User: The target is an SRPBCC family protein from Actinomycetota: MATFSSRNQSTAVVPAKREAIWAVLSDPAALAGLTPLVKKITADGDLWCWQLGGISALGVSVSPSFTERMTFTEPERIDFEPDPPFGPNQRTGAEGTYELSDAPDGATKLAIDITIRVELPLPRVARRPVEKVMASTMAKTGDRFARNLYKKLGLEAAWVPADASD
The starting design is a 73-residue minibinder: DDDDFDSPEDREFFERFKARVERLREARKRGEDEEAAAELFLALMYLASRPPSRKLAEKLAAELVEVLDEFAQ

Modelled complex:
């Protein structure tokens, strides 16, 4: 067994007020709908169980899942960490934050910082290729999350690069 | 040999796994790297959440290491 990890950080200025973004991020169904590879989020109070897509093509019908303790400081911050803690009782875990702060003209600065850890029955020599797959998947998930968030908020045009000074 | 697996079900699972890995390699040759990475990620999450029997685990780990090394290039 070895531990593998990947961290992804992103920041954007979203042309929506914090309350609109918060309503999406704090709703389990909405958040799941924005996040590729996530099939479903089931909330039991602060404990959110994230269910990933199935791997039925490999002859297995079980969907991987992990449970996170969510801490909501409305409307500015969501913290999450594995519960049970990452280790023998939960060998997959994510930890990090969503941070919302005011930006000019009623916009919001959204900062997202996520670290994923997995414990796998793979040799330590597999660290580089495993962490590369994790990092690539996280980066593409983040890009699609951003597009999905903009569509959910009605901001599709603002996602297209528009560096024409208006 | 017959002692490579604890059961016929484990051997059949491993053969399906190998066949899926080959389809993944073919997808990479077509430039579908994003989908291939996502599928590898889900396979890794399966191993973390439902460890197989020892013999099956060894077979799956060897196959995955080989595919992961190719992907990292």
């Amino acid at each position: 067994m070895a531990t593998f990890s990947s961290r992804n950080q992103s920041t954007a200025v979203v042309p929506a007020k914090r309350e609109a973004i918060w309503a999406v991020l704090s709703d389990p169904a909405a958040l799941a709908g924005l996040t590729p590879l996530v099939k479903k989020i089931t909330a039991d109070g602060d404990l959110w169980c994230w269910q990933l897509g199935g791997i039925s093509a490999l002859g297995v019908s079980v969907s991987p899942s992990f449970t996170e303790r969510m801490t909501f400081t409305e409307p500015e911050r969501i913290d999450f960490e594995p519960d049970p803690p990452f280790g023998p009782n939960q060998r997959t875990g994510a930890e990090g934050t969503y941070e919302l702060s005011d930006a000019p003209d009623g916009a919001t600065k959204l900062a997202i910082d996520i670290t994923i850890r997995v414990e796998l029955p793979l040799p330590r020599v597999a660290r580089r290729p495993v962490e590369k797959v994790m990092a690539s998947t996280m980066a593409k998930t983040g890009d699609r999350f951003a597009r999905n968030l903009y569509k959910k908020l009605g901001l599709e045009a603002a996602w297209v690069p528009a560096d024409a000074s208006d | 040999d017959d002692d490579d697996f604890d059961s016929p079900e484990d051997r059949e699972f491993f053969e399906r796994f190998k066949a899926r890995v080959e389809r993944l390699r073919e997808a990479r040759k077509r430039g579908e790297d994003e989908e291939a990475a996502a599928e590898l990620f889900l396979a890794l999450m399966y191993l973390a959440s439902r460890p197989p029997s020892r013999k099956l685990a060894e077979k799956l780990a060897a196959e995955l290491v080989e595919v992961l090394d190719e992907f990292a290039q």
Where does it sit?

Model: Its second helix lies across a largely hydrophobic site that includes target L37, L52, I55, L120, V133 and M134, while its third helix meets target P123, P129 and V130. All structures here, and all verdicts of stronger, weaker or unchanged binding, are computed rather than measured.

User: What do the mutations A38L and L68M do together?

Model: Binder A38, in helix 2, touches target L37, and binder L68, in helix 3, touches target P129 and V130. This design is predicted to bind worse than the start. Both replacements keep those partners and L38 adds target P36, but contacts with target K140 and P121 disappear elsewhere. The new side chains may shift the fit, though neither can be blamed alone.

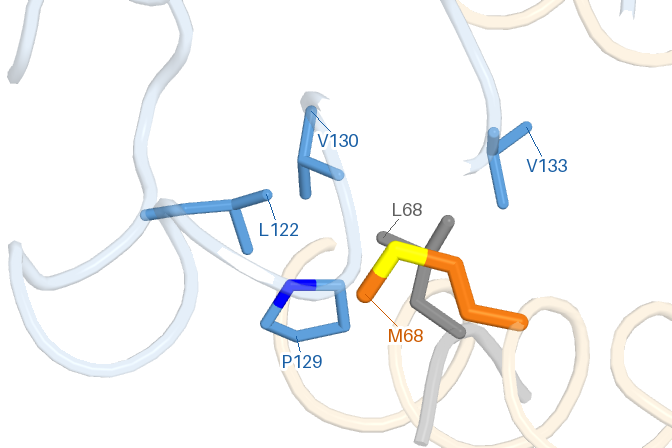
L68M beside target L122, P129, V130 and V133, with the old side chain gray, the new one orange and target residues blue. Each close-up shows one of several predicted models, with close polar atoms joined by dashes; only those that persist from model to model count as bonds in the text.

User: What about R16K in helix 1?

Model: Binder R16 only grazes target L58. Predicted binding is about the same, so the start remains the best design so far. Lysine rests against target L58 and G59, but exchanging one long, positive side chain for another seems to matter little.

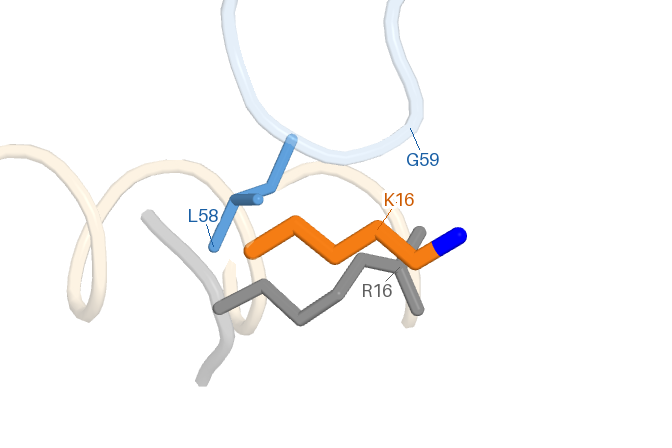
R16K with target L58 and G59.

User: And E39F in helix 2?

Model: Binder E39 has no consistent partner on the target. The mutant is predicted to bind better and becomes the best design so far. Binder F39 and F13 now both meet target L58. A nonpolar side chain probably suits this greasy loop better than a carboxylate does.

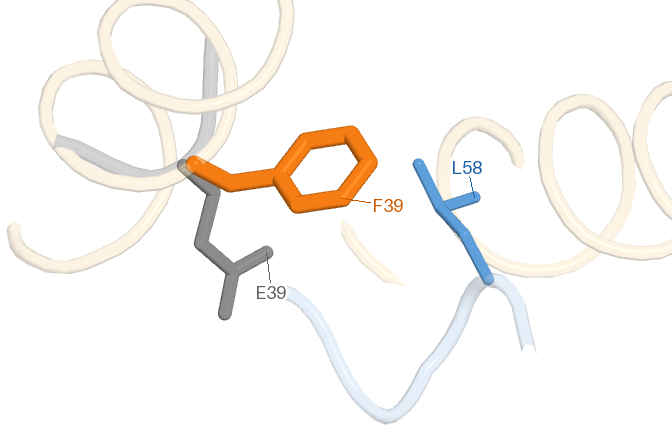
E39F beside target L58.

User: With E39F carried forward, what comes of F41W plus A48L?

Model: In helix 2, binder F41 nestles among target L37, M134 and T137, and binder A48 touches target R91. The pair is predicted to bind far worse, and no reliable bound arrangement emerges. Both mutations add bulk, so crowding is plausible at either position.

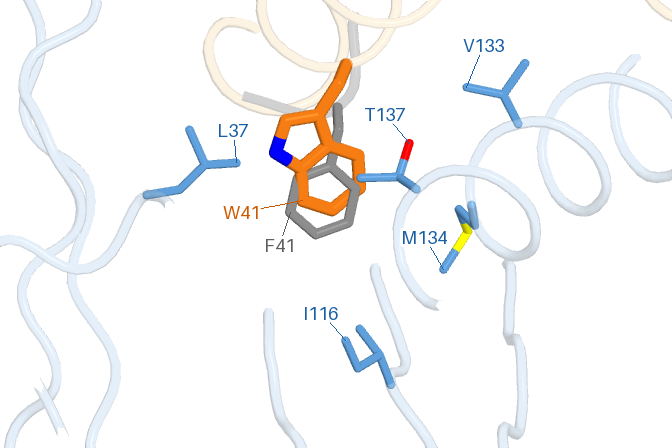
F41W with target L37, I116, V133, M134 and T137.

User: How does A72E fare, near the end of helix 3?

Model: Binder A72 contacts target P129 and has a backbone hydrogen bond with target K132. Expected binding hardly changes, and alanine stays. The glutamate merely brushes target R128 and K132, apparently too loosely to profit from their positive charges.

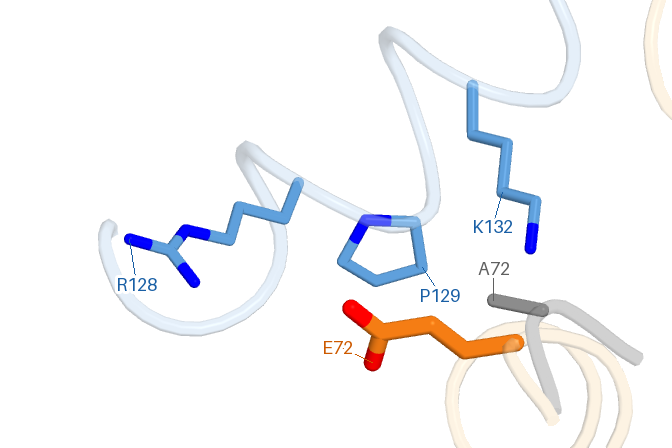
A72E near target R128, P129 and K132.

User: What if R20I is combined with F41H?

Model: Binder R20, in helix 1, leans on target A57, while binder F41 sits against target L37, M134 and T137. Far worse binding is predicted, with the binder's placement too uncertain to read contacts. Polar histidine may suit that hydrophobic patch poorly, but R20I could also contribute.

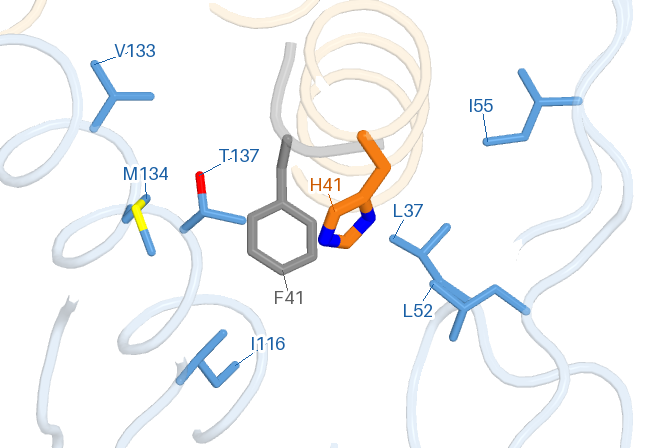
F41H with target L37, L52, I55, I116, V133, M134 and T137.

User: And L40F in helix 2?

Model: Binder L40 lies against target V133. This design is predicted to bind worse. The ring still meets V133, but binder F13 and R16 lose touch with target L58. The extra bulk may tilt helix 1 away in this design.

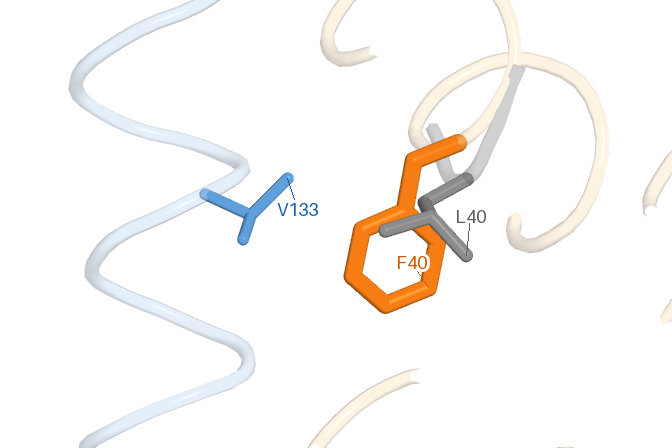
L40F beside target V133.

User: What happens with F41G and A72M?

Model: Binder F41 contacts target L37, M134 and T137, and binder A72 meets target P129 and K132. The prediction is worse binding. Glycine retains only a faint contact with target T137, while methionine rests on target K132. Losing the ring's packing is a likely cause, although the two effects are not separated.

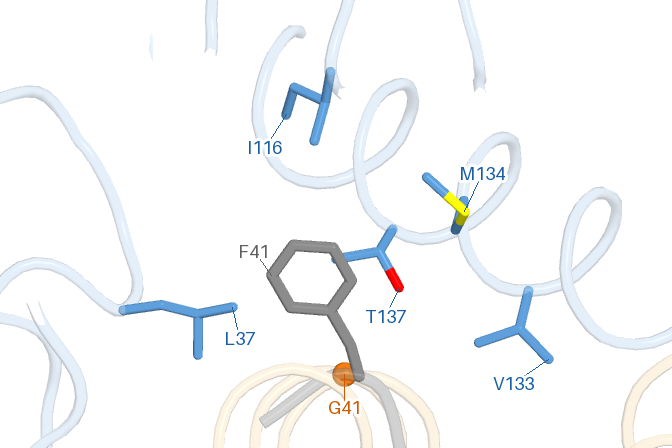
F41G with target L37, I116, V133, M134 and T137.

User: What does D69F do in helix 3?

Model: Binder D69 just reaches target P129. The mutant is predicted to bind better, so D69F joins E39F in the best design so far. The ring covers target V125, A126 and P129. Replacing a charge with a hydrophobic group beside this nonpolar patch probably explains the gain.

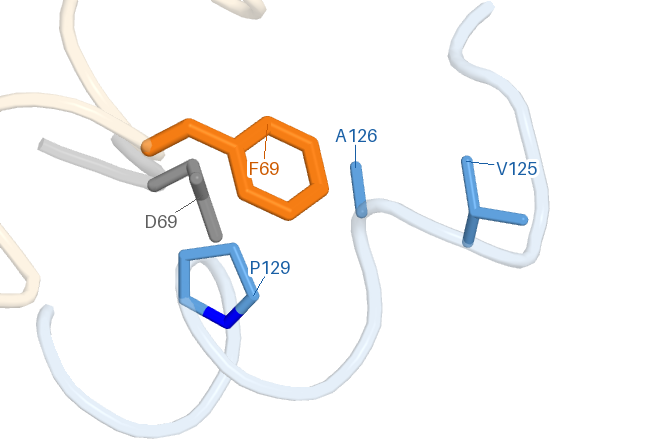
D69F with target V125, A126 and P129.

User: And R20M on that background?

Model: Here binder R20 lightly touches target L58. With methionine, the design is predicted to bind far worse. M20 reaches target I55 and V62, while binder F13 and R16 come off target L58. Methionine may draw helix 1 into a less favorable position, so new hydrophobic contacts need not help.

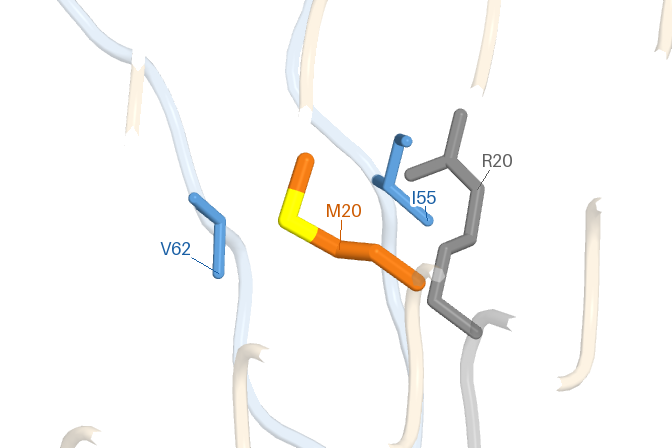
R20M with target I55 and V62, the old binder superimposed on the new pose.

User: What about A37P together with R50L?

Model: Binder A37, in helix 2, forms a backbone hydrogen bond with target T137, and binder R50, in a loop, has no lasting target contact. Better binding is predicted, and both mutations enter the best design so far. Proline keeps the hydrogen bond and adds target S136, while leucine skims target R91. Proline may steady the beginning of the helix, and removing a positive charge near R91 may ease repulsion, but the credit cannot be divided.

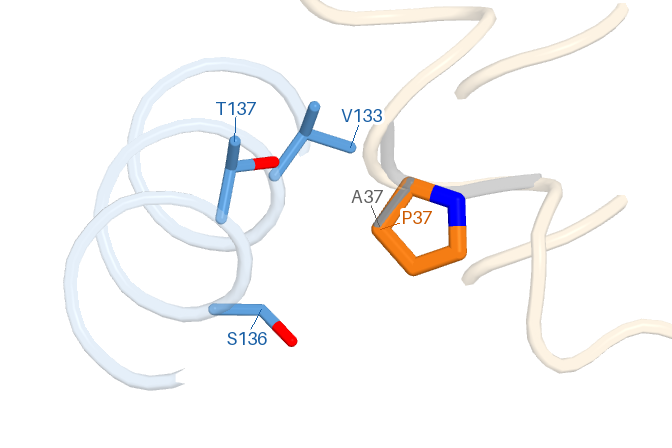
A37P beside target V133, S136 and T137.

User: How does E34D compare with that design?

Model: Binder E34, in a loop, has a backbone hydrogen bond with target K140. The two designs are predicted to bind about equally, so E34 stays. Aspartate preserves both the bond and the charge, suggesting that side-chain length matters little here.

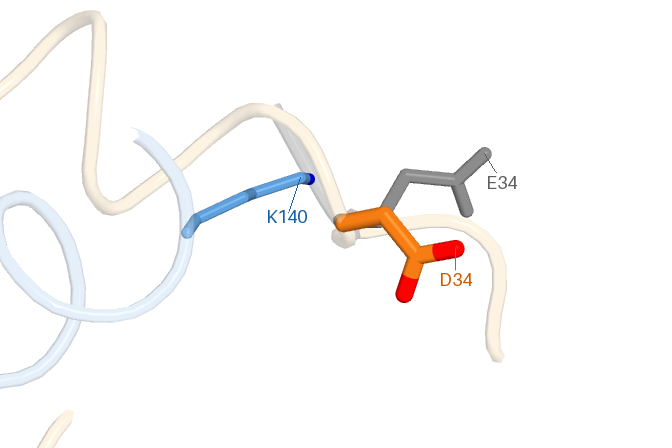
E34D beside target K140.

User: And reversing a charge with R16E?

Model: Binder R16 now lies along target L58 and G59. Modelled binding is essentially unchanged, and the mutation is not kept. Glutamate touches target A57 instead. As lysine is tolerated too, this position seems indifferent to the sign of its charge.

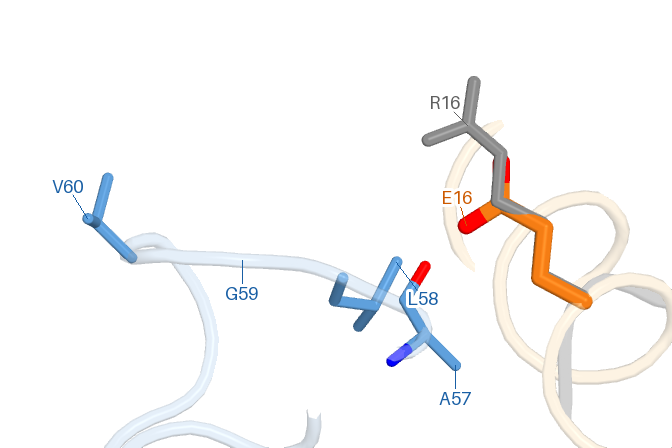
R16E with target A57, L58, G59 and V60.

User: What does F69L do?

Model: Binder F69 spans target V125, A126 and P129. Leucine is predicted to bind about as well, leaving F69 in place. It only grazes target V125 and P129, so being nonpolar, or simply lacking aspartate's charge, may matter more than the ring's coverage.

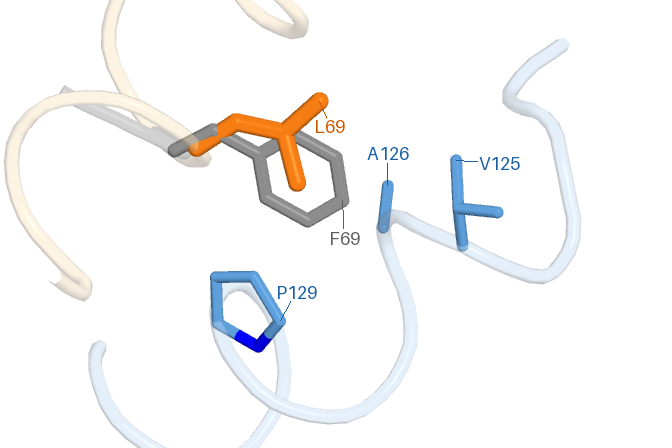
F69L with target V125, A126 and P129.

User: What about R20D with A38Y?

Model: Binder R20 touches target A57, and binder A38 touches target L37. Predicted binding stays level, and neither mutation is carried forward. Aspartate hydrogen-bonds to the backbone of target A57. Tyrosine contacts target P36, L37, T137, K140 and R144 and hydrogen-bonds to target T141. These richer contacts do not explain the flat outcome; the mutations might offset each other.

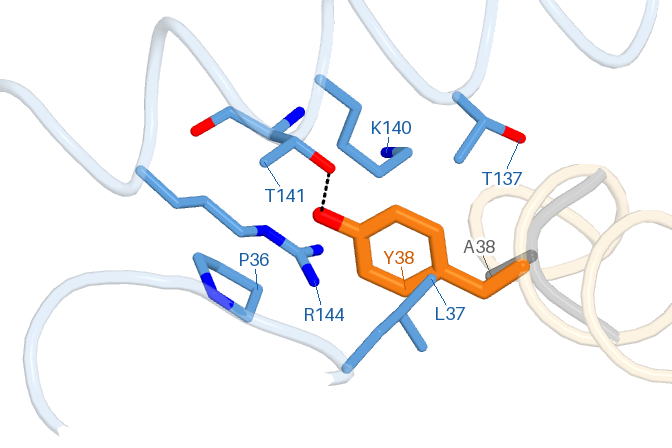
A38Y with target P36, L37, T137, K140, T141 and R144.

User: And L40F paired with V65F?

Model: Binder L40 meets target V133, and binder V65, in helix 3, meets target P123. The pair is predicted to bind much like the best design so far, which stands. Binder F40 keeps its partner, and F65 extends to target V125 and A126. That might compensate for a cost of L40F, but the background has also changed since L40F appeared alone.

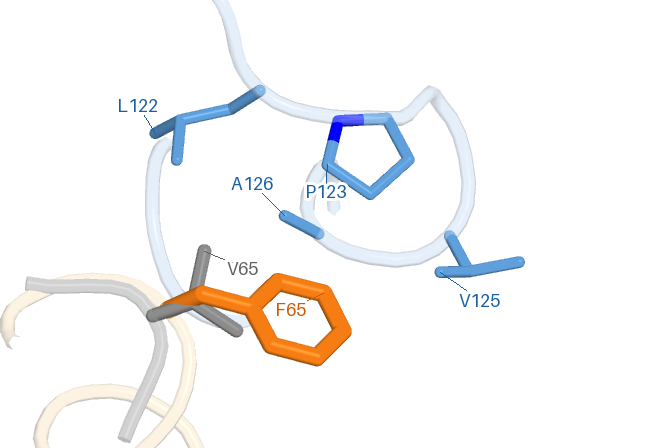
V65F with target L122, P123, V125 and A126.

User: How does F39I fare?

Model: Binder F39 now rests on target I55. Little changes in predicted binding, and phenylalanine is retained. Isoleucine touches the same residue, suggesting that a hydrophobic side chain suffices without being aromatic.

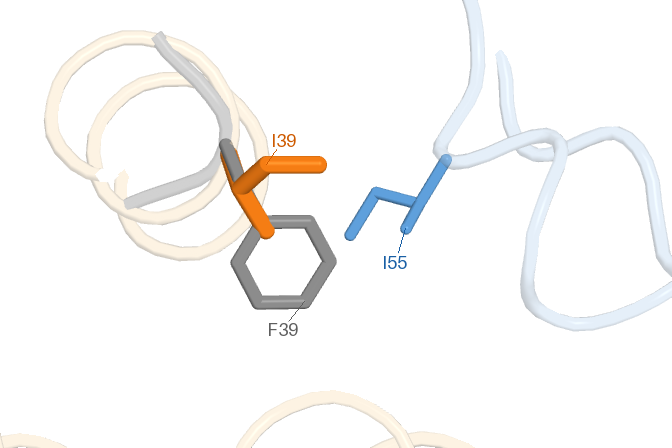
F39I beside target I55.

User: What happens with L50K?

Model: Binder L50 makes a glancing contact with target R91. The lysine design is predicted to bind worse. K50 finds no stable partner, and binder P52 loses its contact with target R91. This fits the idea that a positive charge, whether lysine or the original arginine, is unwelcome near R91.

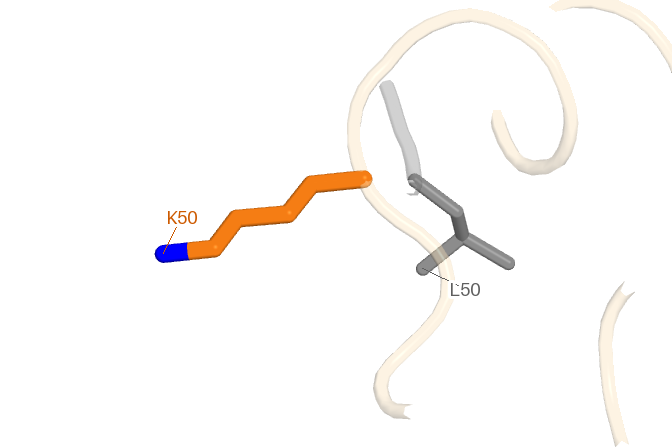
L50K, with no target residue close enough to be drawn.

User: And F69I?

Model: Binder F69 lies over target V125, A126 and P129. Computed binding is about the same, so F69 stays. Like leucine, isoleucine just brushes target V125 and P129, again suggesting that several nonpolar shapes serve here.

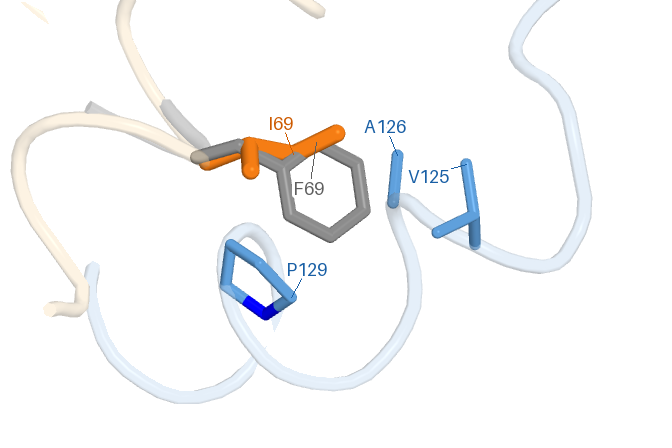
F69I with target V125, A126 and P129.

User: Which design is best overall?

Model: The one carrying A37P, E39F, R50L and D69F. It is predicted to bind far better than the start, and its interface is modelled with confidence.
Its sequence is: DDDDFDSPEDREFFERFKARVERLREARKRGEDEEAPAFLFLALMYLASLPPSRKLAEKLAAELVEVLFEFAQ

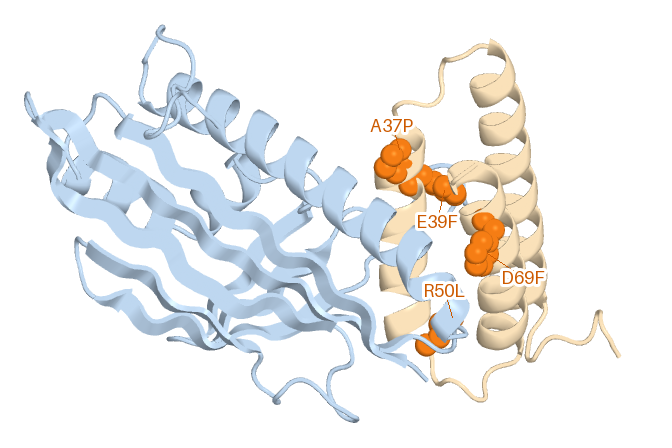
The whole final complex, with the target pale blue, the binder pale orange and side chains that differ from the start as orange spheres.

User: What does this target want from a binder?

Model: The predictions favor a hydrophobic face on helix 2. Binder F41 sits against target L37, M134 and T137, flanked by binder L40, L42, L44, M45, Y46 and L47. Helix 1 holds the loop around target L58, and helix 3 covers the patch around target P129.

On the binder, they favor nonpolar over acidic side chains at 39 (F or I) and 69 (F, L or I), along with proline at 37 paired with leucine at 50. Position 16 tolerates either charge, and 34 accepts either acidic residue.

They argue against methionine at binder position 20, lysine at 50 and L40F alone. They also favor keeping F41, since every design replacing it is predicted to bind worse, though each carries a second mutation. Extra contacts alone are no guarantee of better predicted binding, especially when helix 1 loses its hold on target L58.